Sequence edits in a minibinder against a GPP34 family phosphoprotein

The target was a GPP34 family phosphoprotein from Cytophagales: MKLSLAEGLMLIALDDEEGRLLAAAEHSIDHGLLAIVILELSLIKRVSFDNGKIIIKDTTGTGNKVLDSVLKALGGGGDTVSATIKKLAGGFEHIQDDVIELLVQRGILKVESTKLLWIPVSERMDNANYAFEQEIRDTLKAVVQKGKKPTPAIVILMSMIHNCGILEEVFSDRDELIDAVKSAKDIASTDNIDENTKLVLNDLKTHFSAN

The starting design was a minibinder of 94 residues: KKIDEIKGETFENDFIVLSNVEAVRQKDALILDGKKKEFFNFKGTYIKDGEEKPFEANVILQPEPLRIRVRLKDSNDIKIIKSIREKVRELVEQ

In silico complex, binder last:
Amino acid sequence: MKLSLAEGLMLIALDDEEGRLLAAAEHSIDHGLLAIVILELSLIKRVSFDNGKIIIKDTTGTGNKVLDSVLKALGGGGDTVSATIKKLAGGFEHIQDDVIELLVQRGILKVESTKLLWIPVSERMDNANYAFEQEIRDTLKAVVQKGKKPTPAIVILMSMIHNCGILEEVFSDRDELIDAVKSAKDIASTDNIDENTKLVLNDLKTHFSAN
Amino acid sequence: KKIDEIKGETFENDFIVLSNVEAVRQKDALILDGKKKEFFNFKGTYIKDGEEKPFEANVILQPEPLRIRVRLKDSNDIKIIKSIREKVRELVEQ
Repeated sequence: MKLSLAEGLMLIALDDEEGRLLAAAEHSIDHGLLAIVILELSLIKRVSFDNGKIIIKDTTGTGNKVLDSVLKALGGGGDTVSATIKKLAGGFEHIQDDVIELLVQRGILKVESTKLLWIPVSERMDNANYAFEQEIRDTLKAVVQKGKKPTPAIVILMSMIHNCGILEEVFSDRDELIDAVKSAKDIASTDNIDENTKLVLNDLKTHFSAN
Repeated sequence: KKIDEIKGETFENDFIVLSNVEAVRQKDALILDGKKKEFFNFKGTYIKDGEEKPFEANVILQPEPLRIRVRLKDSNDIKIIKSIREKVRELVEQ
């Protein structure tokens, strides 16, 4: 079982004690989740981008309820990702809860009396779920520290972690964080993603800076 | 009392006791994306299954808006994380 990018972003953003977003980013994380879902829909060819605008290519369900609900809400497309996020945000006020529900279904989190708790690694149901969070963190560190070539999915994830202001959740050492900020600013310029996606990622930097 | 003055202290709450806790500032603070961030390394011990075990954590403090991030180097023990975060919050908010 492979995590969606929205699940990956949410795992990094969660405060384990309060079941709430990290303080710097609550408003941004809702927009971050919408953006990363649209970007993942592009990776799986449900949409494409043309001059920053969303083009609907295939409305077939993905099997992920969050991806499918956003795909349906895109309608006929035709707007930029930034404009689409602004238009959709009011109808997706529960997107964080929906992503958290996916993580609960995977056995990574549980809900007790309105609090979110991490399920201990030793109690998780399968080995793939065991490795998901740590694998994401290790991959991001390898890109920054060891020059590992990122996949398109990792380019997107790193860019959105930066846009949401949560790089320190991955890079907790001071020197690591400095390197990560530099890497995240440059990552959208890599030749690992197509030019239309680069344009979208650059436009999203502006979207999140306006907050 | 400043965070980097923590030396040999006990952090005790309803769910865990951290012993011999020391906090060391990791170089100067930074301004990242317009926010000041301060960096600390915490070390100490705790009891698990009757055994004394070490912990080490990186802590990032953003004073405004207040945000305290605690990451253990070799564990995801939420009781240790919560204990450190609670103490840091107490010191900042006093």

The site was largely acidic. One part comprised the target's Glu168, Glu169, Ser172, Asp173 and Asp175, alongside Arg174 and the nonpolar Leu177 and Ile178, and was met by the binder's strands and an adjoining loop. The other, a target loop running from Asp15 to Glu18, faced the binder's helix. All structures and outcomes were computed by a predictive model rather than measured.

1. The edit p.Phe39Val was predicted to reduce affinity compared with the starting design. Phe39, on the binder's fifth strand, had rested against the target's Arg174 and Leu177, a surface that the smaller valine probably could not cover. The variant could not be placed reliably and was dropped.

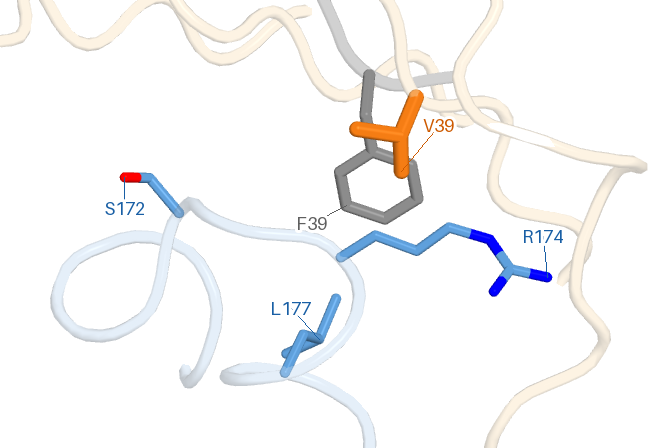
The edit p.Phe39Val, with the old side chain gray, the new one orange, and the target's Ser172, Arg174 and Leu177 blue. Here and below, any dashes link polar atoms that lie close in one sampled model; some don't hold up in repeat predictions, and the text doesn't count them.

2. For p.Gln62Asn, the computed verdict was an impaired binder. Gln62, on the sixth strand, had only grazed the target's Ala24 and Glu168, yet shortening it left the binding arrangement uncertain. Such faint contacts did not explain the loss. Glutamine was retained.

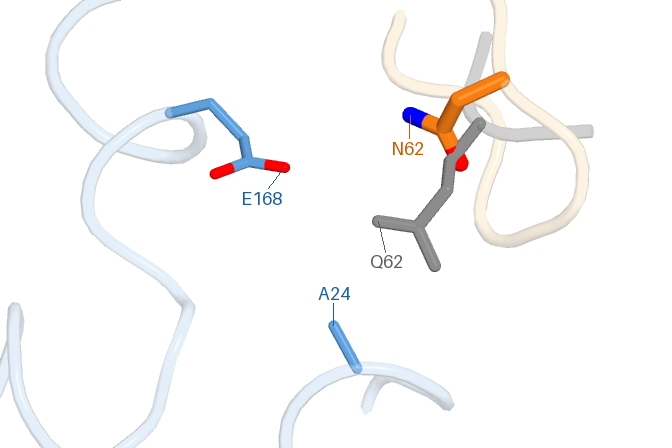
The edit p.Gln62Asn near the target's Ala24 and Glu168.

3. With p.Leu30Phe + p.Phe39Tyr + p.Arg67His, the complex was expected to form far less readily. Leu30, on the fourth strand, had lain against the target's Arg174 and Ile178. Arg67, on the seventh, had touched the target's Leu22, hydrogen-bonded to its Gly165 backbone and formed salt bridges with Glu168 and Glu169. Added bulk at positions 30 and 39 or lost charge at 67 could have been responsible, but no dependable structure emerged. None was kept.

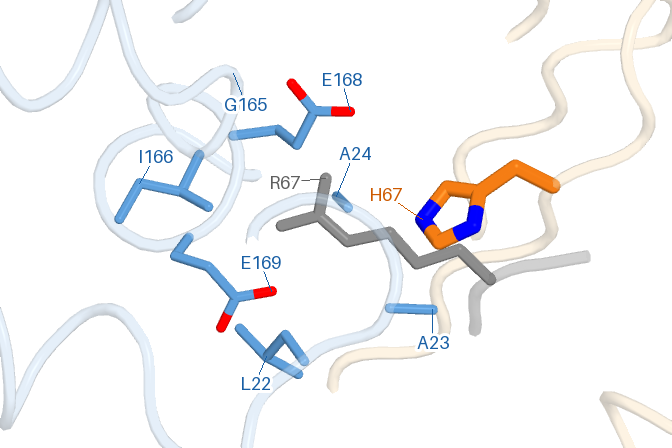
The edit p.Arg67His among the target's Leu22, Gly165, Glu168 and Glu169.

4. The modelled interface for p.Gln26Asn + p.Phe39Ala + p.Ile60Met was far worse than that of the running best. The loop residue Gln26 had brushed the target's Asp173 and Arg174, while Ile60, on the sixth strand, had packed against its Glu168 and Ser172. Removal of the ring at position 39 was a plausible cause, given round 1, although the rejected variant had no trustworthy placement and its edits could not be separated.

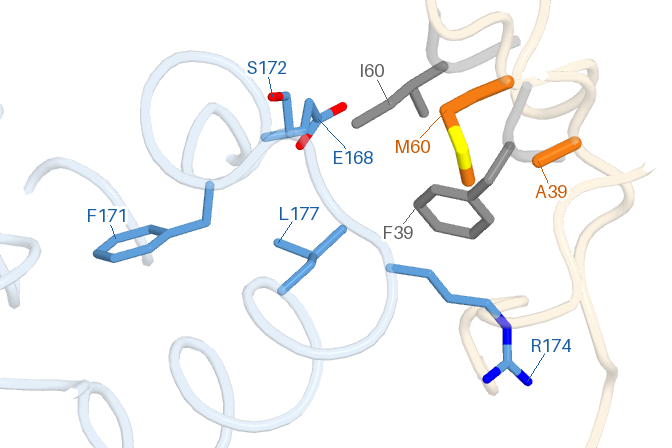
The edits p.Ile60Met + p.Phe39Ala, laid onto the earlier pose beside the target's Glu168, Ser172, Arg174 and Leu177.

5. Per the model, p.Thr10Ser probably left recognition of the target intact. Neither side chain at this first-strand position made a lasting contact. Elsewhere, the binder's Arg67 and Lys82 stopped packing against the target's Leu22 and Glu17, respectively, at no evident cost. The starting design remained the running best.

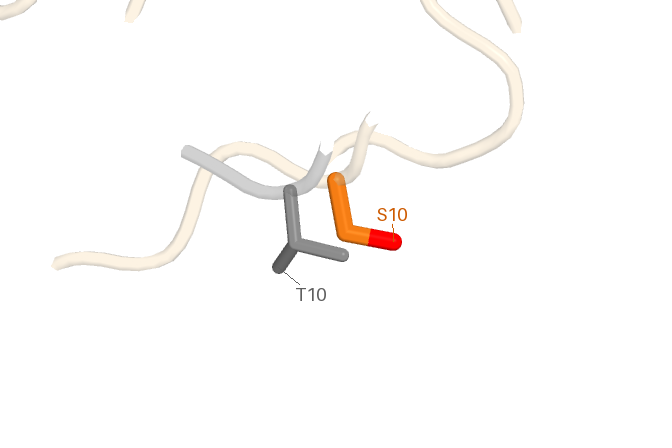
The edit p.Thr10Ser, with no target residue close enough to draw.

6. The combination p.Leu30Asp + p.Gln62Arg + p.Arg69Tyr was predicted to reduce affinity. It put a charge where leucine had met the target's Arg174 and nonpolar Ile178, lengthened a marginal contact residue, and removed the seventh-strand arginine paired with the target's Glu169. Any of these might have contributed. The binder's placement became doubtful, and the edits were discarded.

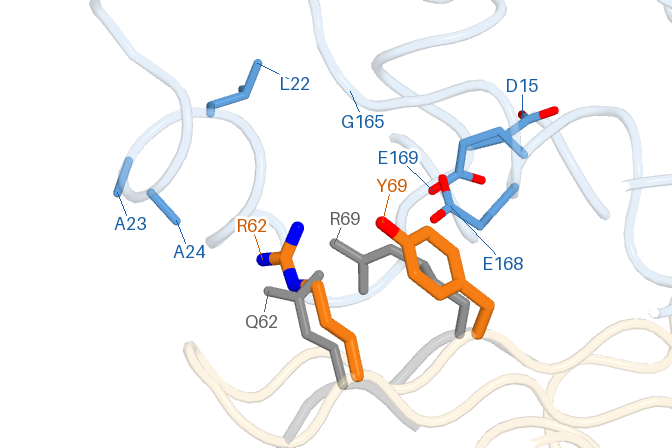
The edits p.Arg69Tyr + p.Gln62Arg near the target's Asp15, Ala24, Glu168 and Glu169.

7. For p.Asn41Lys + p.Ile81Lys + p.Lys82Arg, the predicted verdict was an improved binder. In the helix, Ile81 had lacked a stable partner, whereas Lys81 formed a salt bridge with the target's Asp16 and lay against Glu17. Arg82 kept the old packing against that glutamate and added a hydrogen bond to its backbone. Lys41, on the fifth strand, just reached the target's Asp173, and the binder's Arg85 gained a salt bridge with the target's Glu18. Added positive charge plausibly suited these acidic loops, though no edit was isolated. All three were carried forward.

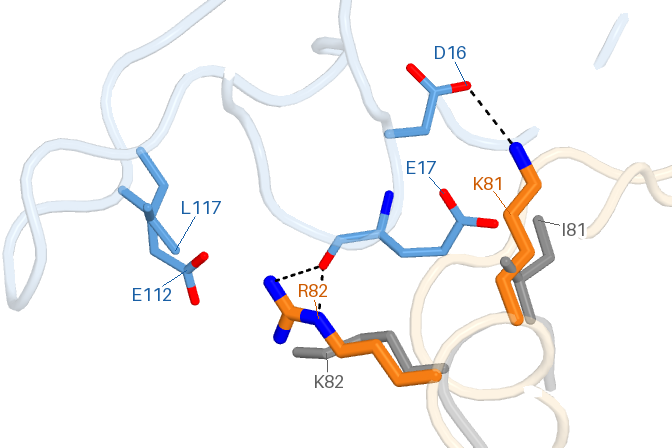
The edits p.Lys82Arg + p.Ile81Lys beside the target's Asp16 and Glu17.

8. After p.Phe40Tyr, the complex was expected to form about as readily. This fifth-strand position engaged the target neither before nor after the edit, so the added hydroxyl apparently had nothing to offer. The running best stood.

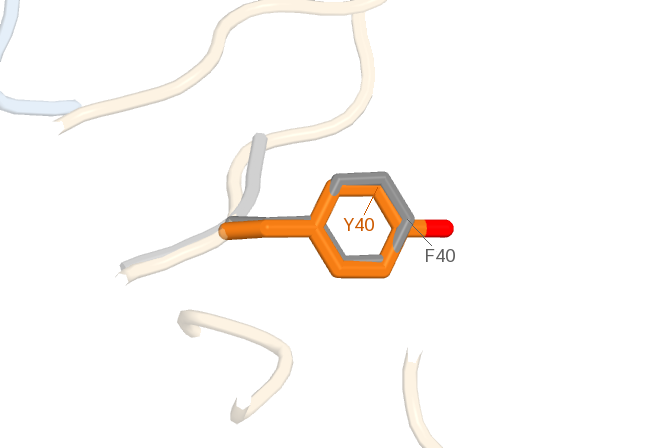
The edit p.Phe40Tyr, with no target residue within drawing range.

9. The computed interface for p.Phe39His + p.Asp49Glu + p.Asp77Asn roughly equalled that of the running best. His39 still leaned on the target's Arg174 but lost Leu177. Set against the valine result, this suggested that a flat ring beside the arginine mattered most. Of the loop positions, 49 stayed out of contact and 77 shed a like-charge approach to the target's Glu123, so offsetting effects were possible. The edits were not adopted.

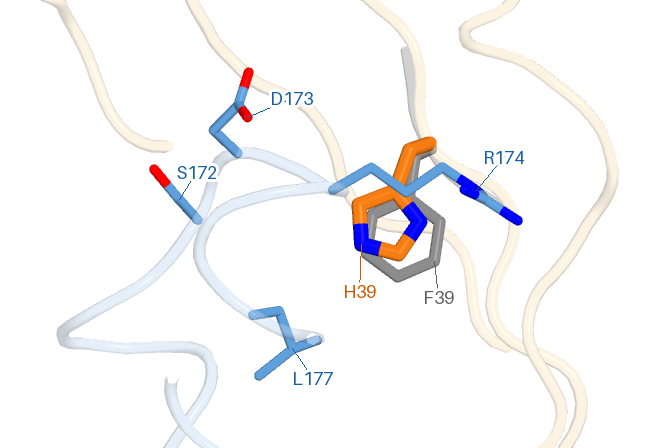
The edit p.Phe39His beside the target's Arg174 and Leu177.

10. Per the model, p.Asp28Trp probably impaired recognition severely. Asp28, in a binder loop, had made a backbone hydrogen bond with the target's Arg174, and no convincing complex was found with tryptophan. The aspartate, which was retained, may have shaped the loop or complemented the arginine's charge.

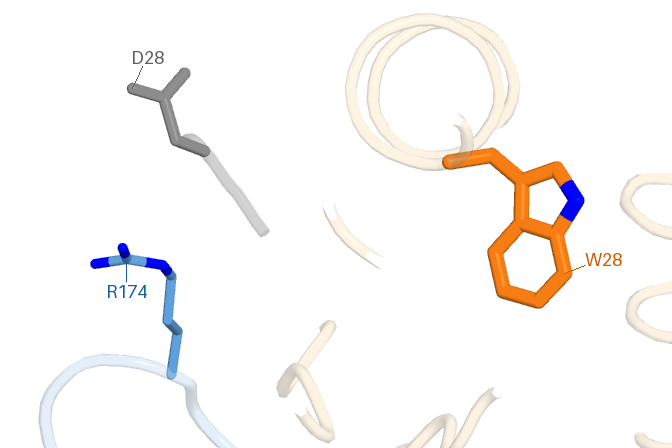
The edit p.Asp28Trp, laid onto the earlier pose beside the target's Arg174.

11. Compared with the running best, p.Lys27Ile + p.Ile60Gln + p.Arg67Val was predicted to reduce affinity greatly. The loop residue Lys27 had lain along the target's Arg174 and made a salt bridge with Asp175, which isoleucine could not supply. Glutamine made a packing position polar, while Arg67 by then only rested on the target's Ala24. Without a reliable structure the cause stayed unresolved, and the set was dropped.

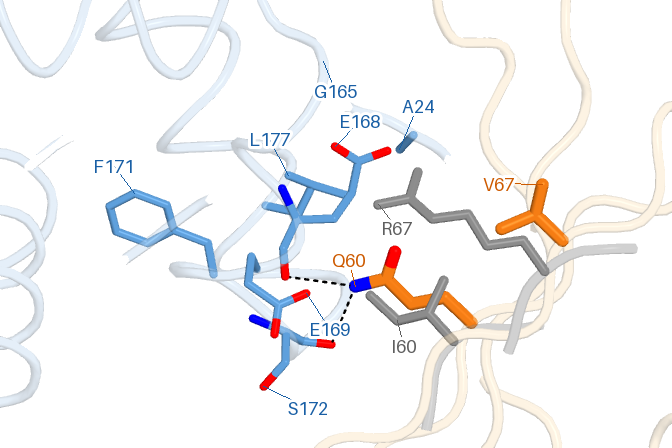
The edits p.Ile60Gln + p.Arg67Val near the target's Ala24, Glu168, Glu169 and Ser172.

12. For p.Arg89Glu, the computed verdict was a greatly improved binder. This helix position had initially paired with the target's Glu18, but that contact had already lapsed, and glutamate made none. Elsewhere, the binder's Lys41 gained a salt bridge with the target's Asp173, and the binder's Ile78 settled against the target's Glu123. The binder's Arg85 lost its bridge to the target's Asp15 and its packing against Glu18. The benefit therefore seemed indirect, perhaps a small repositioning. This variant became the running best.

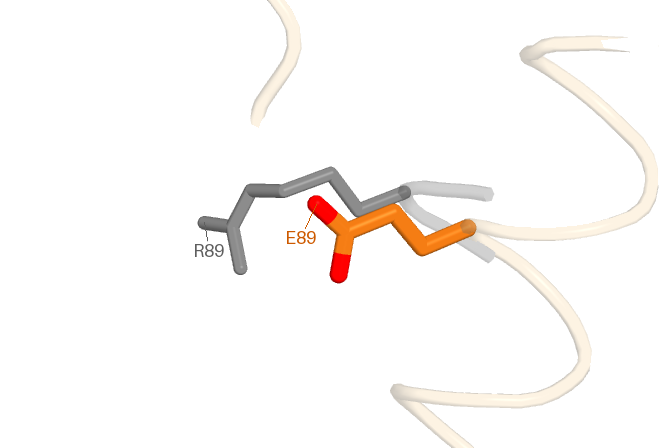
The edit p.Arg89Glu, with no target residue near enough to show.

13. With p.Leu32Pro + p.Lys48Phe + p.Asp77Gly, the complex was expected to form far less readily. Position 32, on the fourth strand, exchanged the target's Leu177 for Val181 and Lys185. Despite some new contacts nearby, the binder's Leu30 lost the target's Arg174 and Ile178, and the binder's Lys27 lost its salt bridge. Phe48 merely skimmed the target's Arg124, and Gly77 had no partner. Proline may have distorted the strand, but it was not tested alone. None was kept.

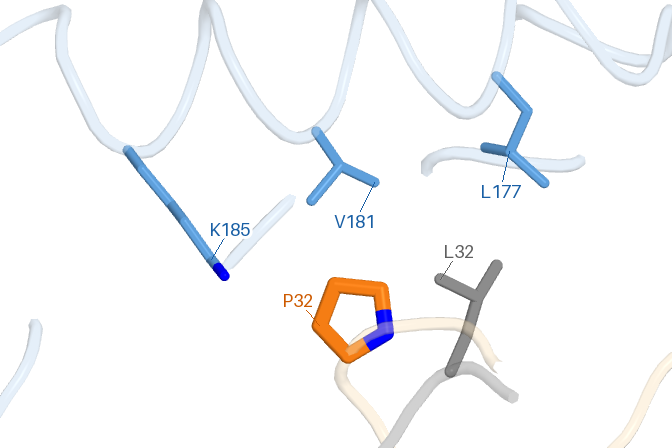
The edit p.Leu32Pro near the target's Leu177, Val181 and Lys185.

14. The predicted interface for p.Asp28Thr was far worse than that of the running best. Where aspartate had hydrogen-bonded to the target's Arg174, threonine gave no settled arrangement and was rejected. Since a small replacement also fared badly, bulk alone was unlikely to explain round 10.

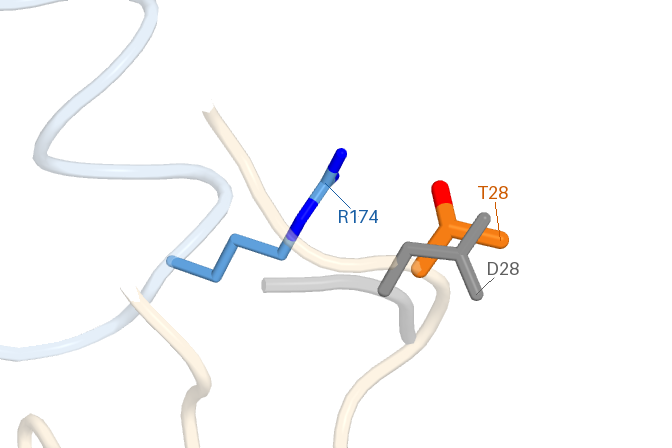
The edit p.Asp28Thr beside the target's Arg174.

15. Per the model, p.Gln26Tyr + p.Asp28Arg + p.Arg67His probably impaired recognition severely. Tyr26 gained a hydrogen bond to the target's Asp173 and packed against Arg174. Arg28 preserved the backbone hydrogen bond but brought like charge close to that arginine. His67 lost the contact then held with the target's Ala23, and the binder's Ile78 left the target's Glu123. Repulsion at position 28 fitted the earlier preference for aspartate, without being isolated. The running best was unchanged.

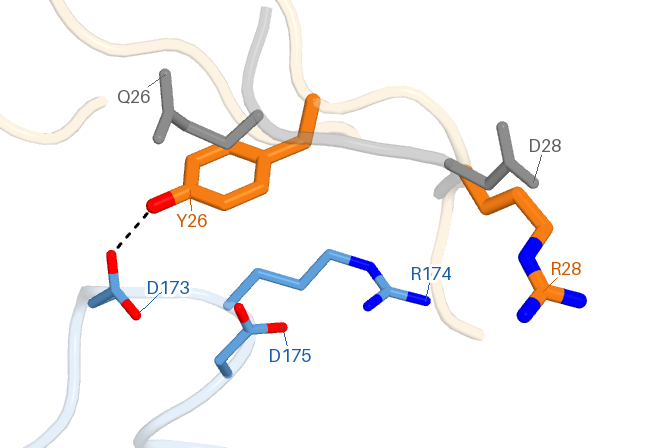
The edits p.Gln26Tyr + p.Asp28Arg near the target's Asp173, Arg174 and Asp175.

16. The edit p.Lys37Leu was predicted to reduce affinity. At this fifth-strand position, leucine kept the packing against the target's Glu168 but lost the salt bridge. The binder's Lys35 took over that pairing, while its Lys41 bridge and Ile78 contact from round 12 disappeared. Charge at position 37 thus appeared hard to replace, and lysine stayed.

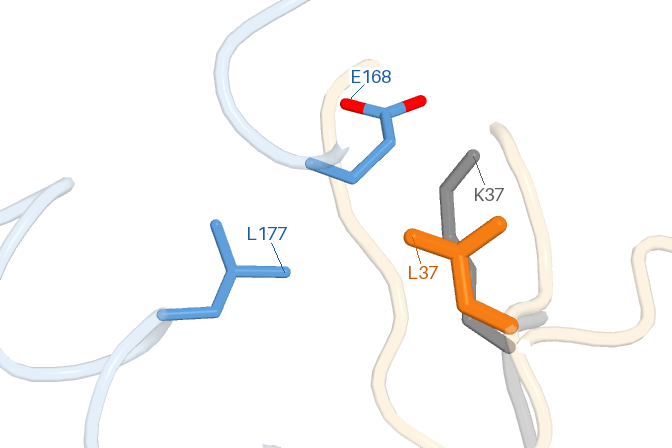
The edit p.Lys37Leu near the target's Glu168 and Leu177.

17. For p.Lys48Glu, the modelled verdict was an equivalent binder. Lys48, on the fifth strand, had sat near the target's positively charged Arg124. Glutamate relieved this but formed no lasting contact, suggesting that the repulsion had cost little. The edit was not carried forward.

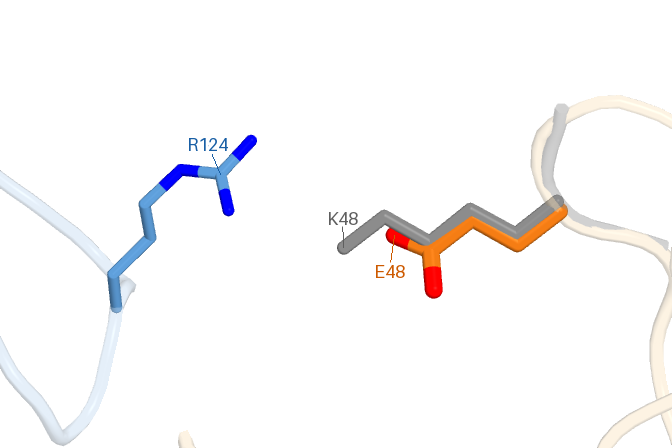
The edit p.Lys48Glu near the target's Arg124.

The best design overall came from round 12 and carried p.Asn41Lys + p.Ile81Lys + p.Lys82Arg + p.Arg89Glu. Its interface was confidently modelled and predicted to be far better than the starting one.

Its sequence was: KKIDEIKGETFENDFIVLSNVEAVRQKDALILDGKKKEFFKFKGTYIKDGEEKPFEANVILQPEPLRIRVRLKDSNDIKIKRSIREKVEELVEQ

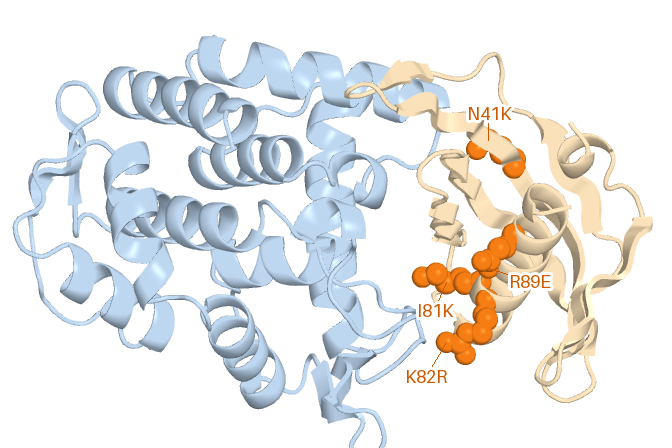
The final complex, with the target pale blue, the binder pale orange and the side chains that differ from the start as orange spheres.

The predictions favored a binder that met the target's acids with basic side chains: Lys27 at Asp175, Lys37 at Glu168, Lys41 at Asp173, Arg69 at Asp15 and Glu169, and Lys81, Arg82 and Arg85 along Asp16 to Glu18. Around the target's Arg174, Leu177 and Ile178, they favored aspartate at binder position 28 and a flat ring at 39. The binder's Leu30 and Leu32 supplied nonpolar packing there, as Ile60 did against the target's Glu168 and Ser172, although none of these three was edited alone. The predictions argued against replacing Asp28, shrinking Phe39 to an aliphatic residue, neutralizing Lys37 and, less certainly, placing proline in the fourth strand. Positive charge was not favored everywhere, since at binder position 89, where arginine no longer had a partner, glutamate was strongly preferred.